User: One phenylalanine stands out on this target: a large, greasy ring in a helical surface that also carries plenty of charge. The target is a spore coat protein from a Syntrophomonadaceae bacterium, and the binder is a 91-residue minibinder.
Target sequence: MKKLTPAEMLQLRELIQMEANALAMARVTHHVIQDPEFKSLSDAGIKAMENRVREMQMFINDHDLIPRGVQ
Starting binder sequence: SISEVKAYIKNFKKFVEKANAAKAKAKERLKDGDRGEFFLKLFGDLAESKAAFADKLKAFLRKKYGDDDDDEDELEEALDELDEIEEELEE
How does the starting design meet that ring?

Expert: The ring is the target's Phe38, and four binder side chains are modelled against it: Val5 and Tyr8 from helix 1, Leu57 and Phe60 from helix 2. The two helices lie along the target's helices, with a short loop between them near the target's N-terminal end. Everything said here about binding comes from computed interface scores on modelled structures; none of it has been measured. Each trial changes the best design so far, which serves as the baseline.

User: Trial 1 is Lys25→Ser, midway along the binder's helix 1. A long, positive side chain becomes a short, neutral one. What happens?

Expert: Predicted affinity stays about level, so the baseline is unchanged. The old lysine only grazes the target's Gln11 and Glu14, and the new serine only grazes Gln11. Elsewhere, the binder's Leu42 picks up a contact with the target's Met56. The likely reason for the flat result is that there was little contact here to lose.

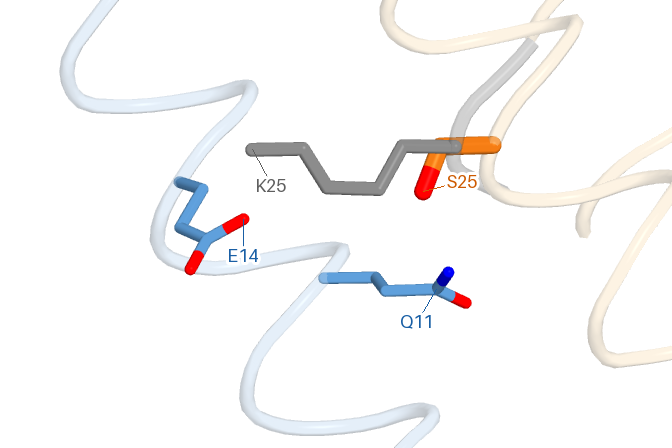
Close-up of Lys25→Ser beside the target's Gln11 and Glu14, with the old side chain gray, the new one orange and the target's residues blue. Dashes in these pictures mark polar contacts in a single prediction; the description keeps to bonds found in a majority of the models.

User: Trial 2 is Phe15→Ile, also in helix 1. Both side chains are hydrophobic, but the ring goes. Does that matter?

Expert: Hardly, by the predictions: this mutation ranks level with the baseline, which stays put. Phe15 lies against the target's Met18, Glu19 and Ala22, while Ile15 keeps only Ala22. The binder's Glu4 gains contacts with the target's Ile33, Gln34 and Phe38, but Leu46 loses Arg52 and Phe60 loses Asp35. Isoleucine is still greasy, which may be why the smaller footprint costs so little.

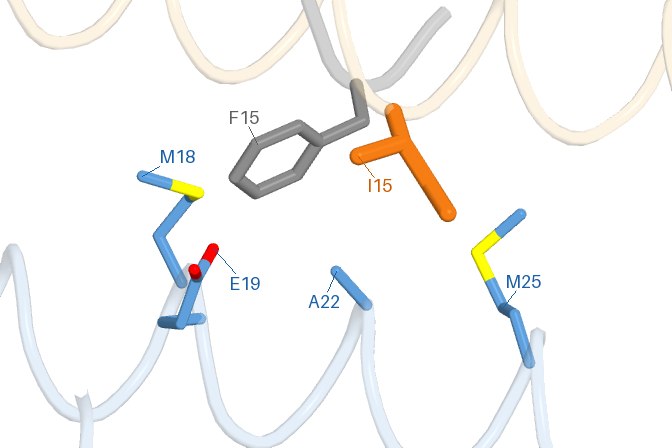
Close-up of Phe15→Ile with the target's Met18, Glu19, Ala22 and Met25.

User: Trial 3 is Ser49→Asp, in helix 2. A small polar group gives way to a negative charge. Which way does it go?

Expert: It is expected to enhance affinity, and it becomes the new baseline. Ser49 hydrogen-bonds to the target's Arg52; Asp49 forms a salt bridge with the same residue. The binder's Leu42 also reaches the target's Met56, while Phe38 of the binder lets go of the target's Leu4. The gain probably comes from placing a negative charge opposite a positive one.

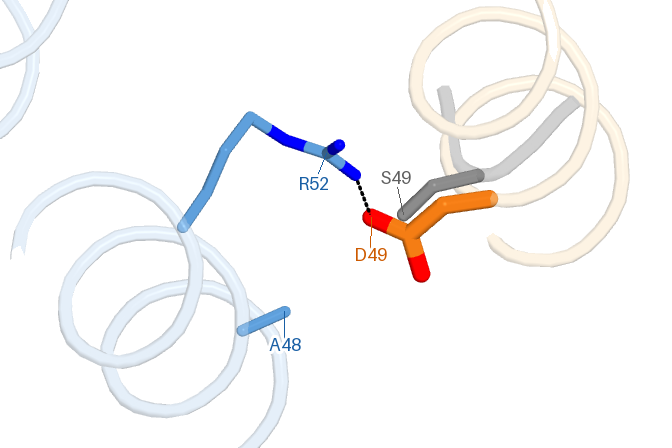
Close-up of Ser49→Asp with the target's Ala48 and Arg52.

User: Trial 4 is Phe60→Arg, near the end of helix 2. The target has acidic residues there as well as that prominent Phe38. Could a positive charge replace the ring?

Expert: Not according to the prediction: binding is expected to weaken, and the Asp49 design remains the baseline. Phe60 covers the target's Asp35, Glu37, Phe38 and Leu41. Arg60 does make salt bridges with Asp35 and Glu37, but it gives up Phe38 and Leu41. The binder's Phe53 also loses Gly45, although Tyr8 gains Thr29 and Lys64 touches Asp35 more closely. It seems the new charge pairs don't make up for the lost hydrophobic contact.

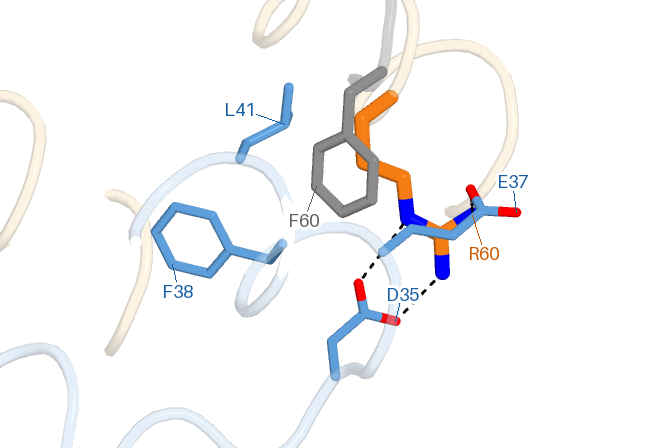
Close-up of Phe60→Arg with the target's Asp35, Glu37, Phe38 and Leu41.

User: Trial 5 is Phe43→Asn, further back in helix 2. This swaps a big ring for a small polar side chain. How does it fare?

Expert: Predicted affinity falls, so the mutation is dropped. Phe43 rests on the target's Leu15, and Asn43 has no lasting contact with the target at all. The binder's Arg35 gains a salt bridge with the target's Glu8, while Arg29 loses Ala7. A likely cause is that a small polar group cannot stand in for a ring against leucine.

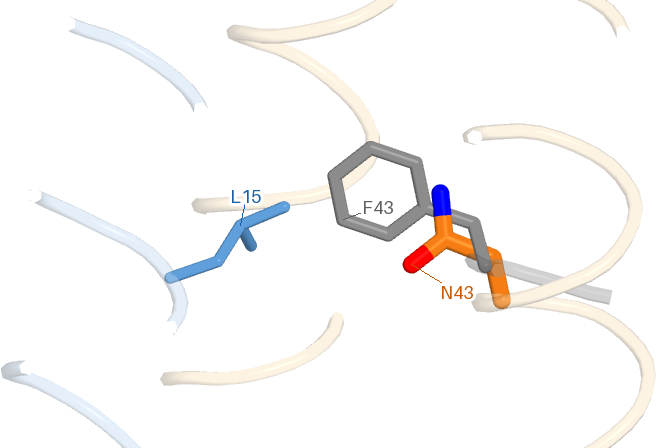
Close-up of Phe43→Asn with the target's Leu15.

User: Trial 6 is Ala22→Gln, on helix 1. A tiny side chain becomes a longer one that can hydrogen-bond. Is there a use for it?

Expert: There appears to be. The mutation is predicted to strengthen binding and joins Asp49 in the new baseline. Before, the only link here is a hydrogen bond from Ala22's backbone to the target's Gln11. Gln22 hydrogen-bonds to both Gln11 and Glu14 through its side chain and also touches Leu15. The added length and polarity plausibly suit this polar patch with a greasy edge.

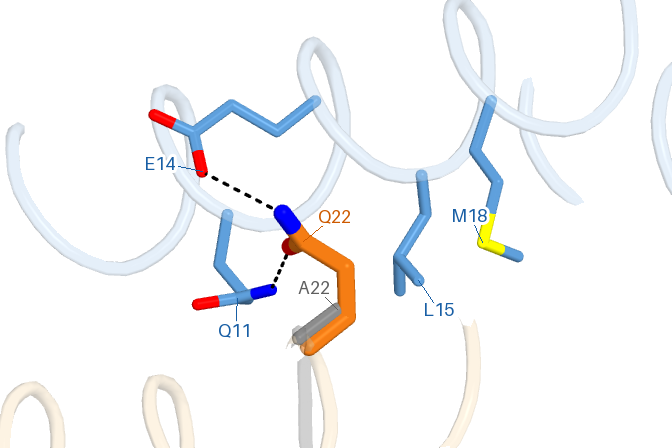
Close-up of Ala22→Gln with the target's Gln11, Glu14, Leu15 and Met18.

User: Trial 7 is Ala19→Arg, one helical turn before Gln22. That is a much larger side chain with a charge. Is there room for it?

Expert: The mutation is predicted to weaken binding, and the baseline holds. Both Ala19 and Arg19 contact the target's Met18, so the change at the position itself looks small. Around it, the binder's Phe15 loses Met18 and Glu19 and gains Met25, Tyr8 gains Thr29, and Gln22 gains Met18. Lys50 also moves out of its uncomfortable closeness to the target's Arg52. One reading is that the bulk of arginine disturbs its neighbours, Phe15 above all.

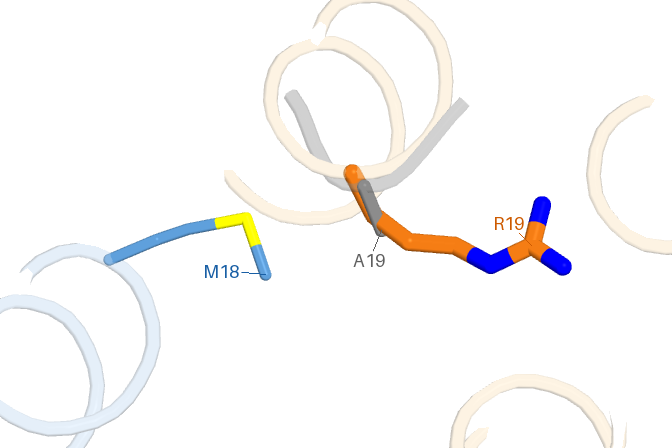
Close-up of Ala19→Arg with the target's Met18.

User: Trial 8 is Arg29→Tyr, toward the end of helix 1. It gives up a positive charge for an aromatic ring. What does the model make of that?

Expert: Predicted affinity drops by a large margin, and the baseline keeps its arginine. Arg29 touches the target's Ala7 and Leu10, hydrogen-bonds to Gln11 and pairs with Glu14 in a salt bridge. Tyr29 contacts only Ala7 and Gln11. The loss spreads: the binder's Ala26 leaves Gln11, Leu30 leaves Ala7, and Arg35 gives up a hydrogen bond to Lys2's backbone, though it gains a salt bridge with Glu8. Tyrosine has no positive charge to offer Glu14, which probably accounts for part of the drop.

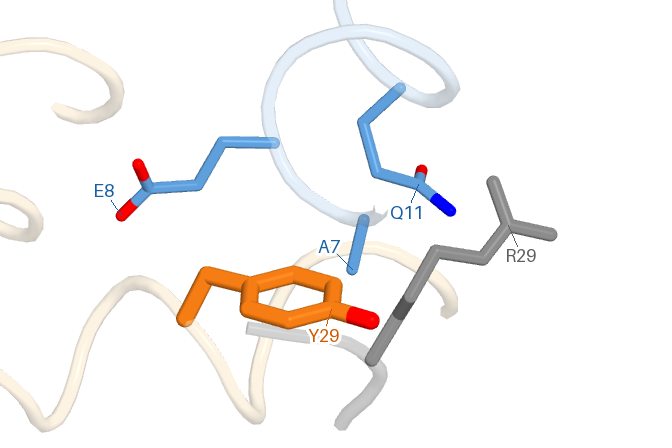
Close-up of Arg29→Tyr with the target's Ala7, Glu8 and Gln11, the old binder laid onto the new pose.

User: Trial 9 is Lys64→Leu, near the end of helix 2. A positive side chain turns greasy. Is the charge needed?

Expert: It seems to be, since this mutation is expected to reduce affinity and is not carried forward. Lys64 forms a salt bridge with the target's Asp35, whereas Leu64 is left with only a trace of contact there. The binder's Arg35 gains a contact with the target's His63. The simplest explanation is that leucine cannot answer aspartate's negative charge.

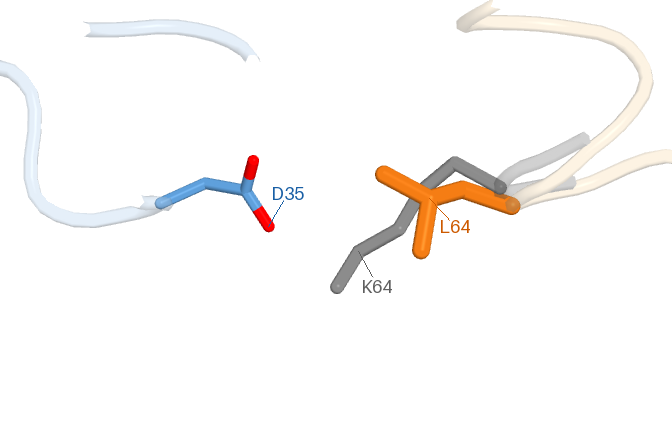
Close-up of Lys64→Leu with the target's Asp35.

User: Trial 10 returns to position 60 with Phe60→Tyr. The ring stays and gains a hydroxyl. Does the extra polarity change anything?

Expert: Nothing that moves the ranking: predicted affinity is about the same, and the baseline keeps phenylalanine. Tyr60 holds all four of the old contacts, with the target's Asp35, Glu37, Phe38 and Leu41, and adds a hydrogen bond to Asp35. Together with the earlier arginine trial, this suggests that the ring matters more here than an added polar link.

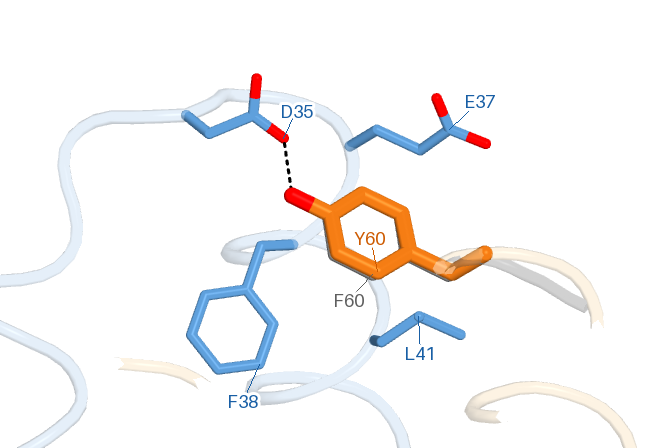
Close-up of Phe60→Tyr with the target's Asp35, Glu37, Phe38 and Leu41.

User: Trial 11 goes back to position 15 with Phe15→Glu. Isoleucine held level there. What about a negative charge?

Expert: This one is predicted to weaken binding, and Phe15 stays. Glu15 keeps the target's Ala22 but loses Met18 and Glu19. Among its neighbours, the binder's Tyr8 gains Thr29, Gln22 gains Met18 and Arg29 touches Gln11 more closely, while Phe39 loses Leu15 and Lys50 is no longer crowded against Arg52. A charged group is a poor partner for methionine and alanine, and the target's own Glu19 is negative too, so the chemistry fits the result.

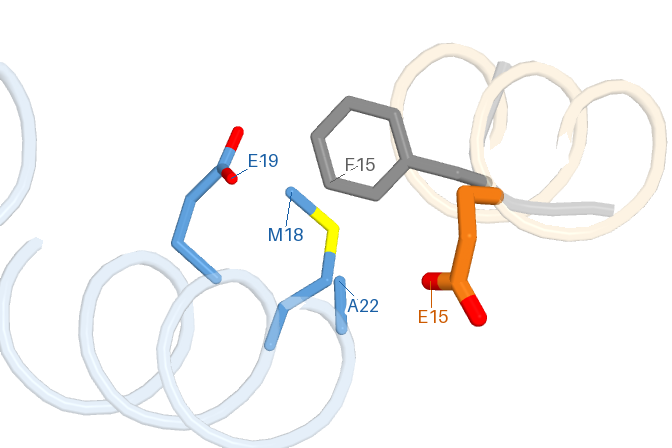
Close-up of Phe15→Glu with the target's Met18, Glu19 and Ala22.

User: Trial 12 is Lys63→Leu, right beside Lys64 on helix 2. It is the same swap as in trial 9. Does it give the same answer?

Expert: No, predicted affinity barely moves this time, and the baseline is kept. Lys63 has a salt bridge with the target's Glu37, and Leu63 has no steady partner on the target. The binder's Arg35 gains a salt bridge with Glu8. The contacts alone don't settle why losing this charge pair is tolerated when losing the one at Lys64 is not.

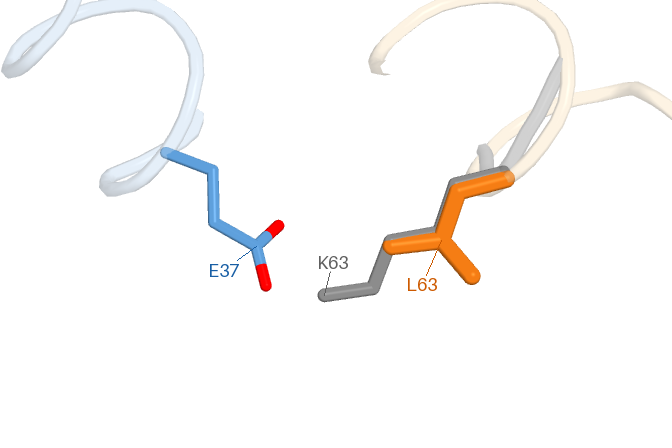
Close-up of Lys63→Leu with the target's Glu37.

User: Trial 13 is Phe15→Gln. It is polar like glutamate but carries no charge. Does neutrality rescue the position?

Expert: It does not: the mutation is expected to reduce affinity, and phenylalanine remains. As with glutamate, Gln15 keeps the target's Ala22 and loses Met18 and Glu19. The binder's Tyr8 gains Thr29, Gln22 gains Met18 and Arg35 pairs with Glu8, while Phe39 loses Leu15 and Lys50 moves away from Arg52. Isoleucine also loses Met18 and Glu19 yet ranks level, so polarity, rather than charge alone, looks like the problem.

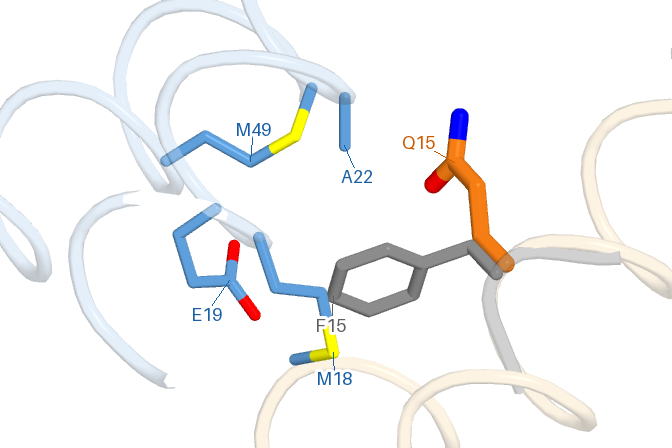
Close-up of Phe15→Gln with the target's Met18, Glu19, Ala22 and Met49.

User: Trial 14 is Arg29→Lys. Tyrosine removed the positive charge; lysine keeps it. Is charge enough?

Expert: Apparently not, because predicted affinity again falls steeply and the baseline keeps Arg29. Lys29 makes only a faint contact with the target's Gln11, losing Ala7, Leu10 and the salt bridge with Glu14. The surrounding changes match the tyrosine trial: the binder's Ala26 leaves Gln11, Leu30 leaves Ala7, and Arg35 trades Lys2's backbone for a salt bridge with Glu8. A likely reading is that lysine, with fewer groups for hydrogen bonding, cannot hold arginine's several contacts at once.

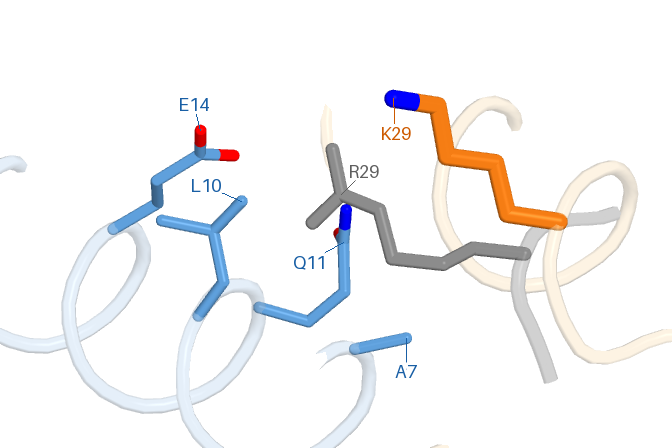
Close-up of Arg29→Lys with the target's Ala7, Leu10, Gln11 and Glu14.

User: Trial 15 is Asn11→Met, early in helix 1. A polar side chain becomes a long, flexible, greasy one. Does it find something to hold?

Expert: It finds contacts but no clear benefit: the predicted affinity is about equal, and the baseline stands. Asn11 just brushes the target's Met25 and Thr29, while Met11 settles against Met25 and Ala26. The extra hydrophobic contact makes chemical sense, yet the contacts don't show why it fails to lift the ranking.

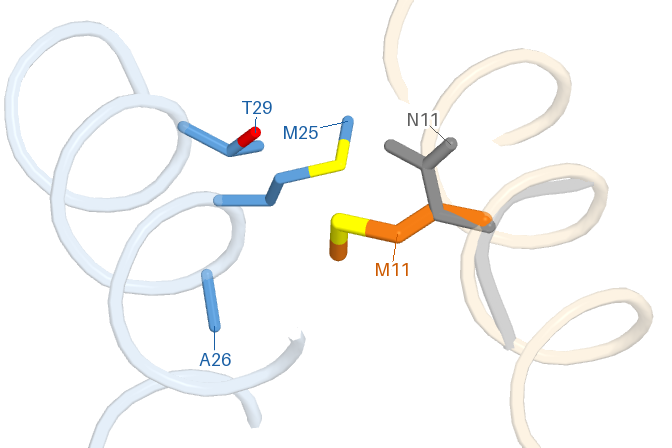
Close-up of Asn11→Met with the target's Met25, Ala26 and Thr29.

User: Trial 16 is Arg35→His, in the loop between the helices. A long, positive side chain gives way to a compact aromatic one. What follows?

Expert: The model expects this to enhance affinity, so His35 enters the baseline with Asp49 and Gln22. Arg35 already contacts the target's Lys2, Leu4 and Glu8, with one hydrogen bond to Lys2's backbone and another from its own backbone to Glu8. His35 keeps all of that, adds contacts with Phe59 and His63, and gains a side-chain hydrogen bond to Glu8. The binder's Phe39 loses Leu15. An aromatic ring that can also hydrogen-bond plausibly suits this mix of rings and polar groups.

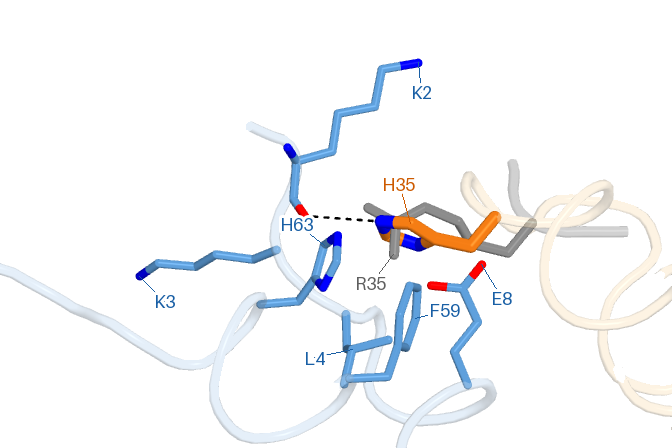
Close-up of Arg35→His with the target's Lys2, Lys3, Leu4, Glu8, Phe59 and His63.

User: Trial 17 is Leu42→Tyr, in helix 2. It adds a ring and a hydroxyl. Does the larger side chain pay off?

Expert: Not noticeably, as the prediction is roughly level with the baseline and leucine is kept. Leu42 touches the target's Arg52 and Met56. Tyr42 keeps both, adds Leu15 and hydrogen-bonds to Glu19. The binder's Phe38 gains Leu12 and Met56, and Phe39 gains Leu15, but Phe53 loses Gly45. On contacts alone one might expect a gain, so the flat outcome goes unexplained.

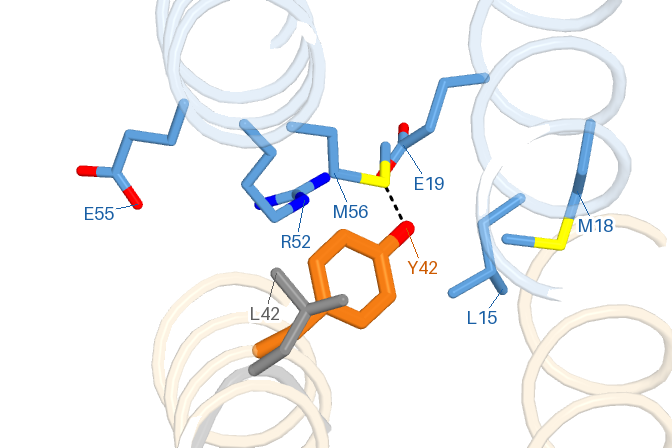
Close-up of Leu42→Tyr with the target's Leu15, Met18, Glu19, Arg52, Glu55 and Met56.

User: Trial 18 is Leu30→Ile, near the end of helix 1. The two side chains differ only in shape. Can the model tell them apart?

Expert: Scarcely, since predicted affinity is about unchanged and Leu30 stays. Leucine contacts the target's Ala7, Glu8 and Gln11, whereas isoleucine has only a slight touch on Glu8. Nearby, the binder's Ala26 gains a backbone hydrogen bond to Gln11, and Arg29 meets Gln11 more closely. Those gains may offset the loss.

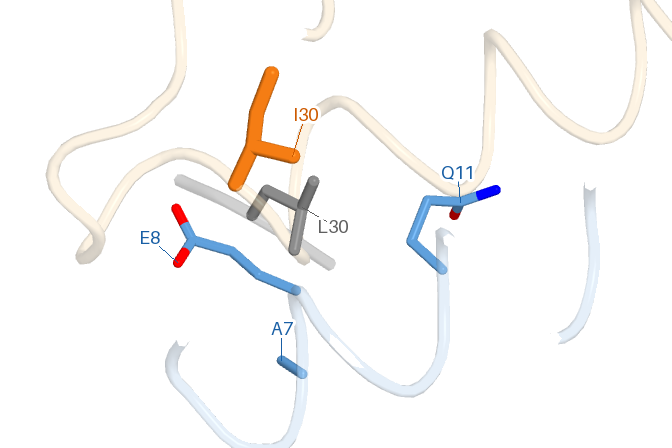
Close-up of Leu30→Ile with the target's Ala7, Glu8 and Gln11.

User: Trial 19 is Lys56→Arg, in helix 2. One positive side chain replaces another. Is there any difference?

Expert: None to speak of: predicted binding is on a par with the baseline, which keeps lysine. Both side chains lie against the target's Leu41, and no other contact changes. With the charge and the contact both preserved, a flat result is unsurprising.

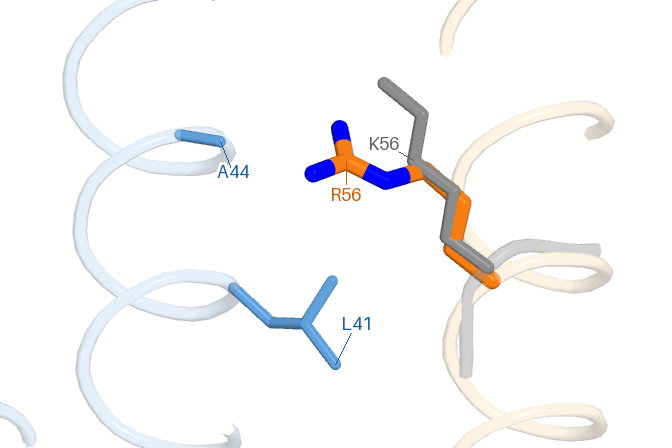
Close-up of Lys56→Arg with the target's Leu41 and Ala44.

User: Which design stands as the overall best, and how does it compare with the start?

Expert: It is the baseline set in trial 16, carrying Ser49→Asp + Ala22→Gln + Arg35→His, and its predicted affinity is far above that of the starting design. Each of the three was tried alone on the baseline of its time, and each raised the prediction.
Final binder sequence: SISEVKAYIKNFKKFVEKANAQKAKAKERLKDGDHGEFFLKLFGDLAEDKAAFADKLKAFLRKKYGDDDDDEDELEEALDELDEIEEELEE

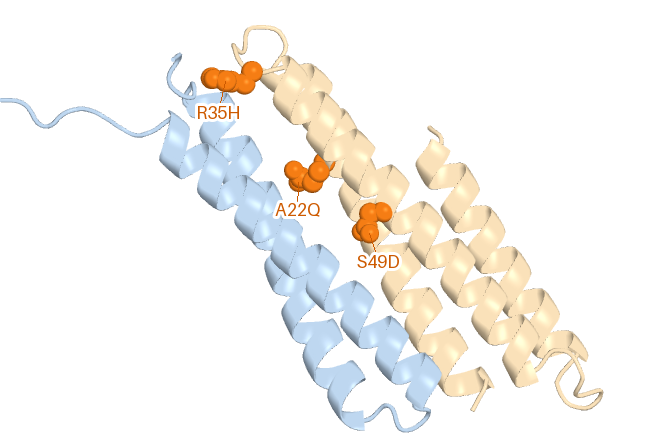
The whole final complex, with the target pale blue, the binder pale orange and the side chains that differ from the start shown as orange spheres.

User: So what does this target want from a binder?

Expert: The predictions favor a greasy core framed by well-matched polar and charged contacts. At the core, binder position 15 should be hydrophobic to face the target's Met18 and Ala22: phenylalanine and isoleucine rank alike, while glutamate and glutamine fall behind. Position 60 favors an aromatic ring over the target's Phe38 and Leu41, with phenylalanine and tyrosine level and arginine worse. Position 43 favors phenylalanine over asparagine against Leu15.

Around that core, the partner decides the chemistry. Position 49 favors a negative side chain facing the target's Arg52. Position 29 favors arginine, which reaches Ala7, Leu10, Gln11 and Glu14 together; both tyrosine and lysine are predicted to cost a great deal, though neighbouring contacts shift in those trials too. Position 64 favors lysine over leucine opposite Asp35. Position 22 favors glutamine, which can hydrogen-bond to Gln11 and Glu14, and position 35 favors histidine among Lys2, Leu4, Glu8, Phe59 and His63.

Other positions look forgiving for the changes tried: 11, 25, 30, 42, 56 and 63. The salt bridge from Lys63 to the target's Glu37 seems dispensable, so not every charge pair carries equal weight.

What to avoid, on these predictions, is a polar or charged side chain where the binder covers Met18, Leu15 or Phe38, and a bulky arginine at position 19, where alanine fits beside Phe15. New contacts alone are a weak guide, too: Met11 and Tyr42 both gain them without any predicted benefit.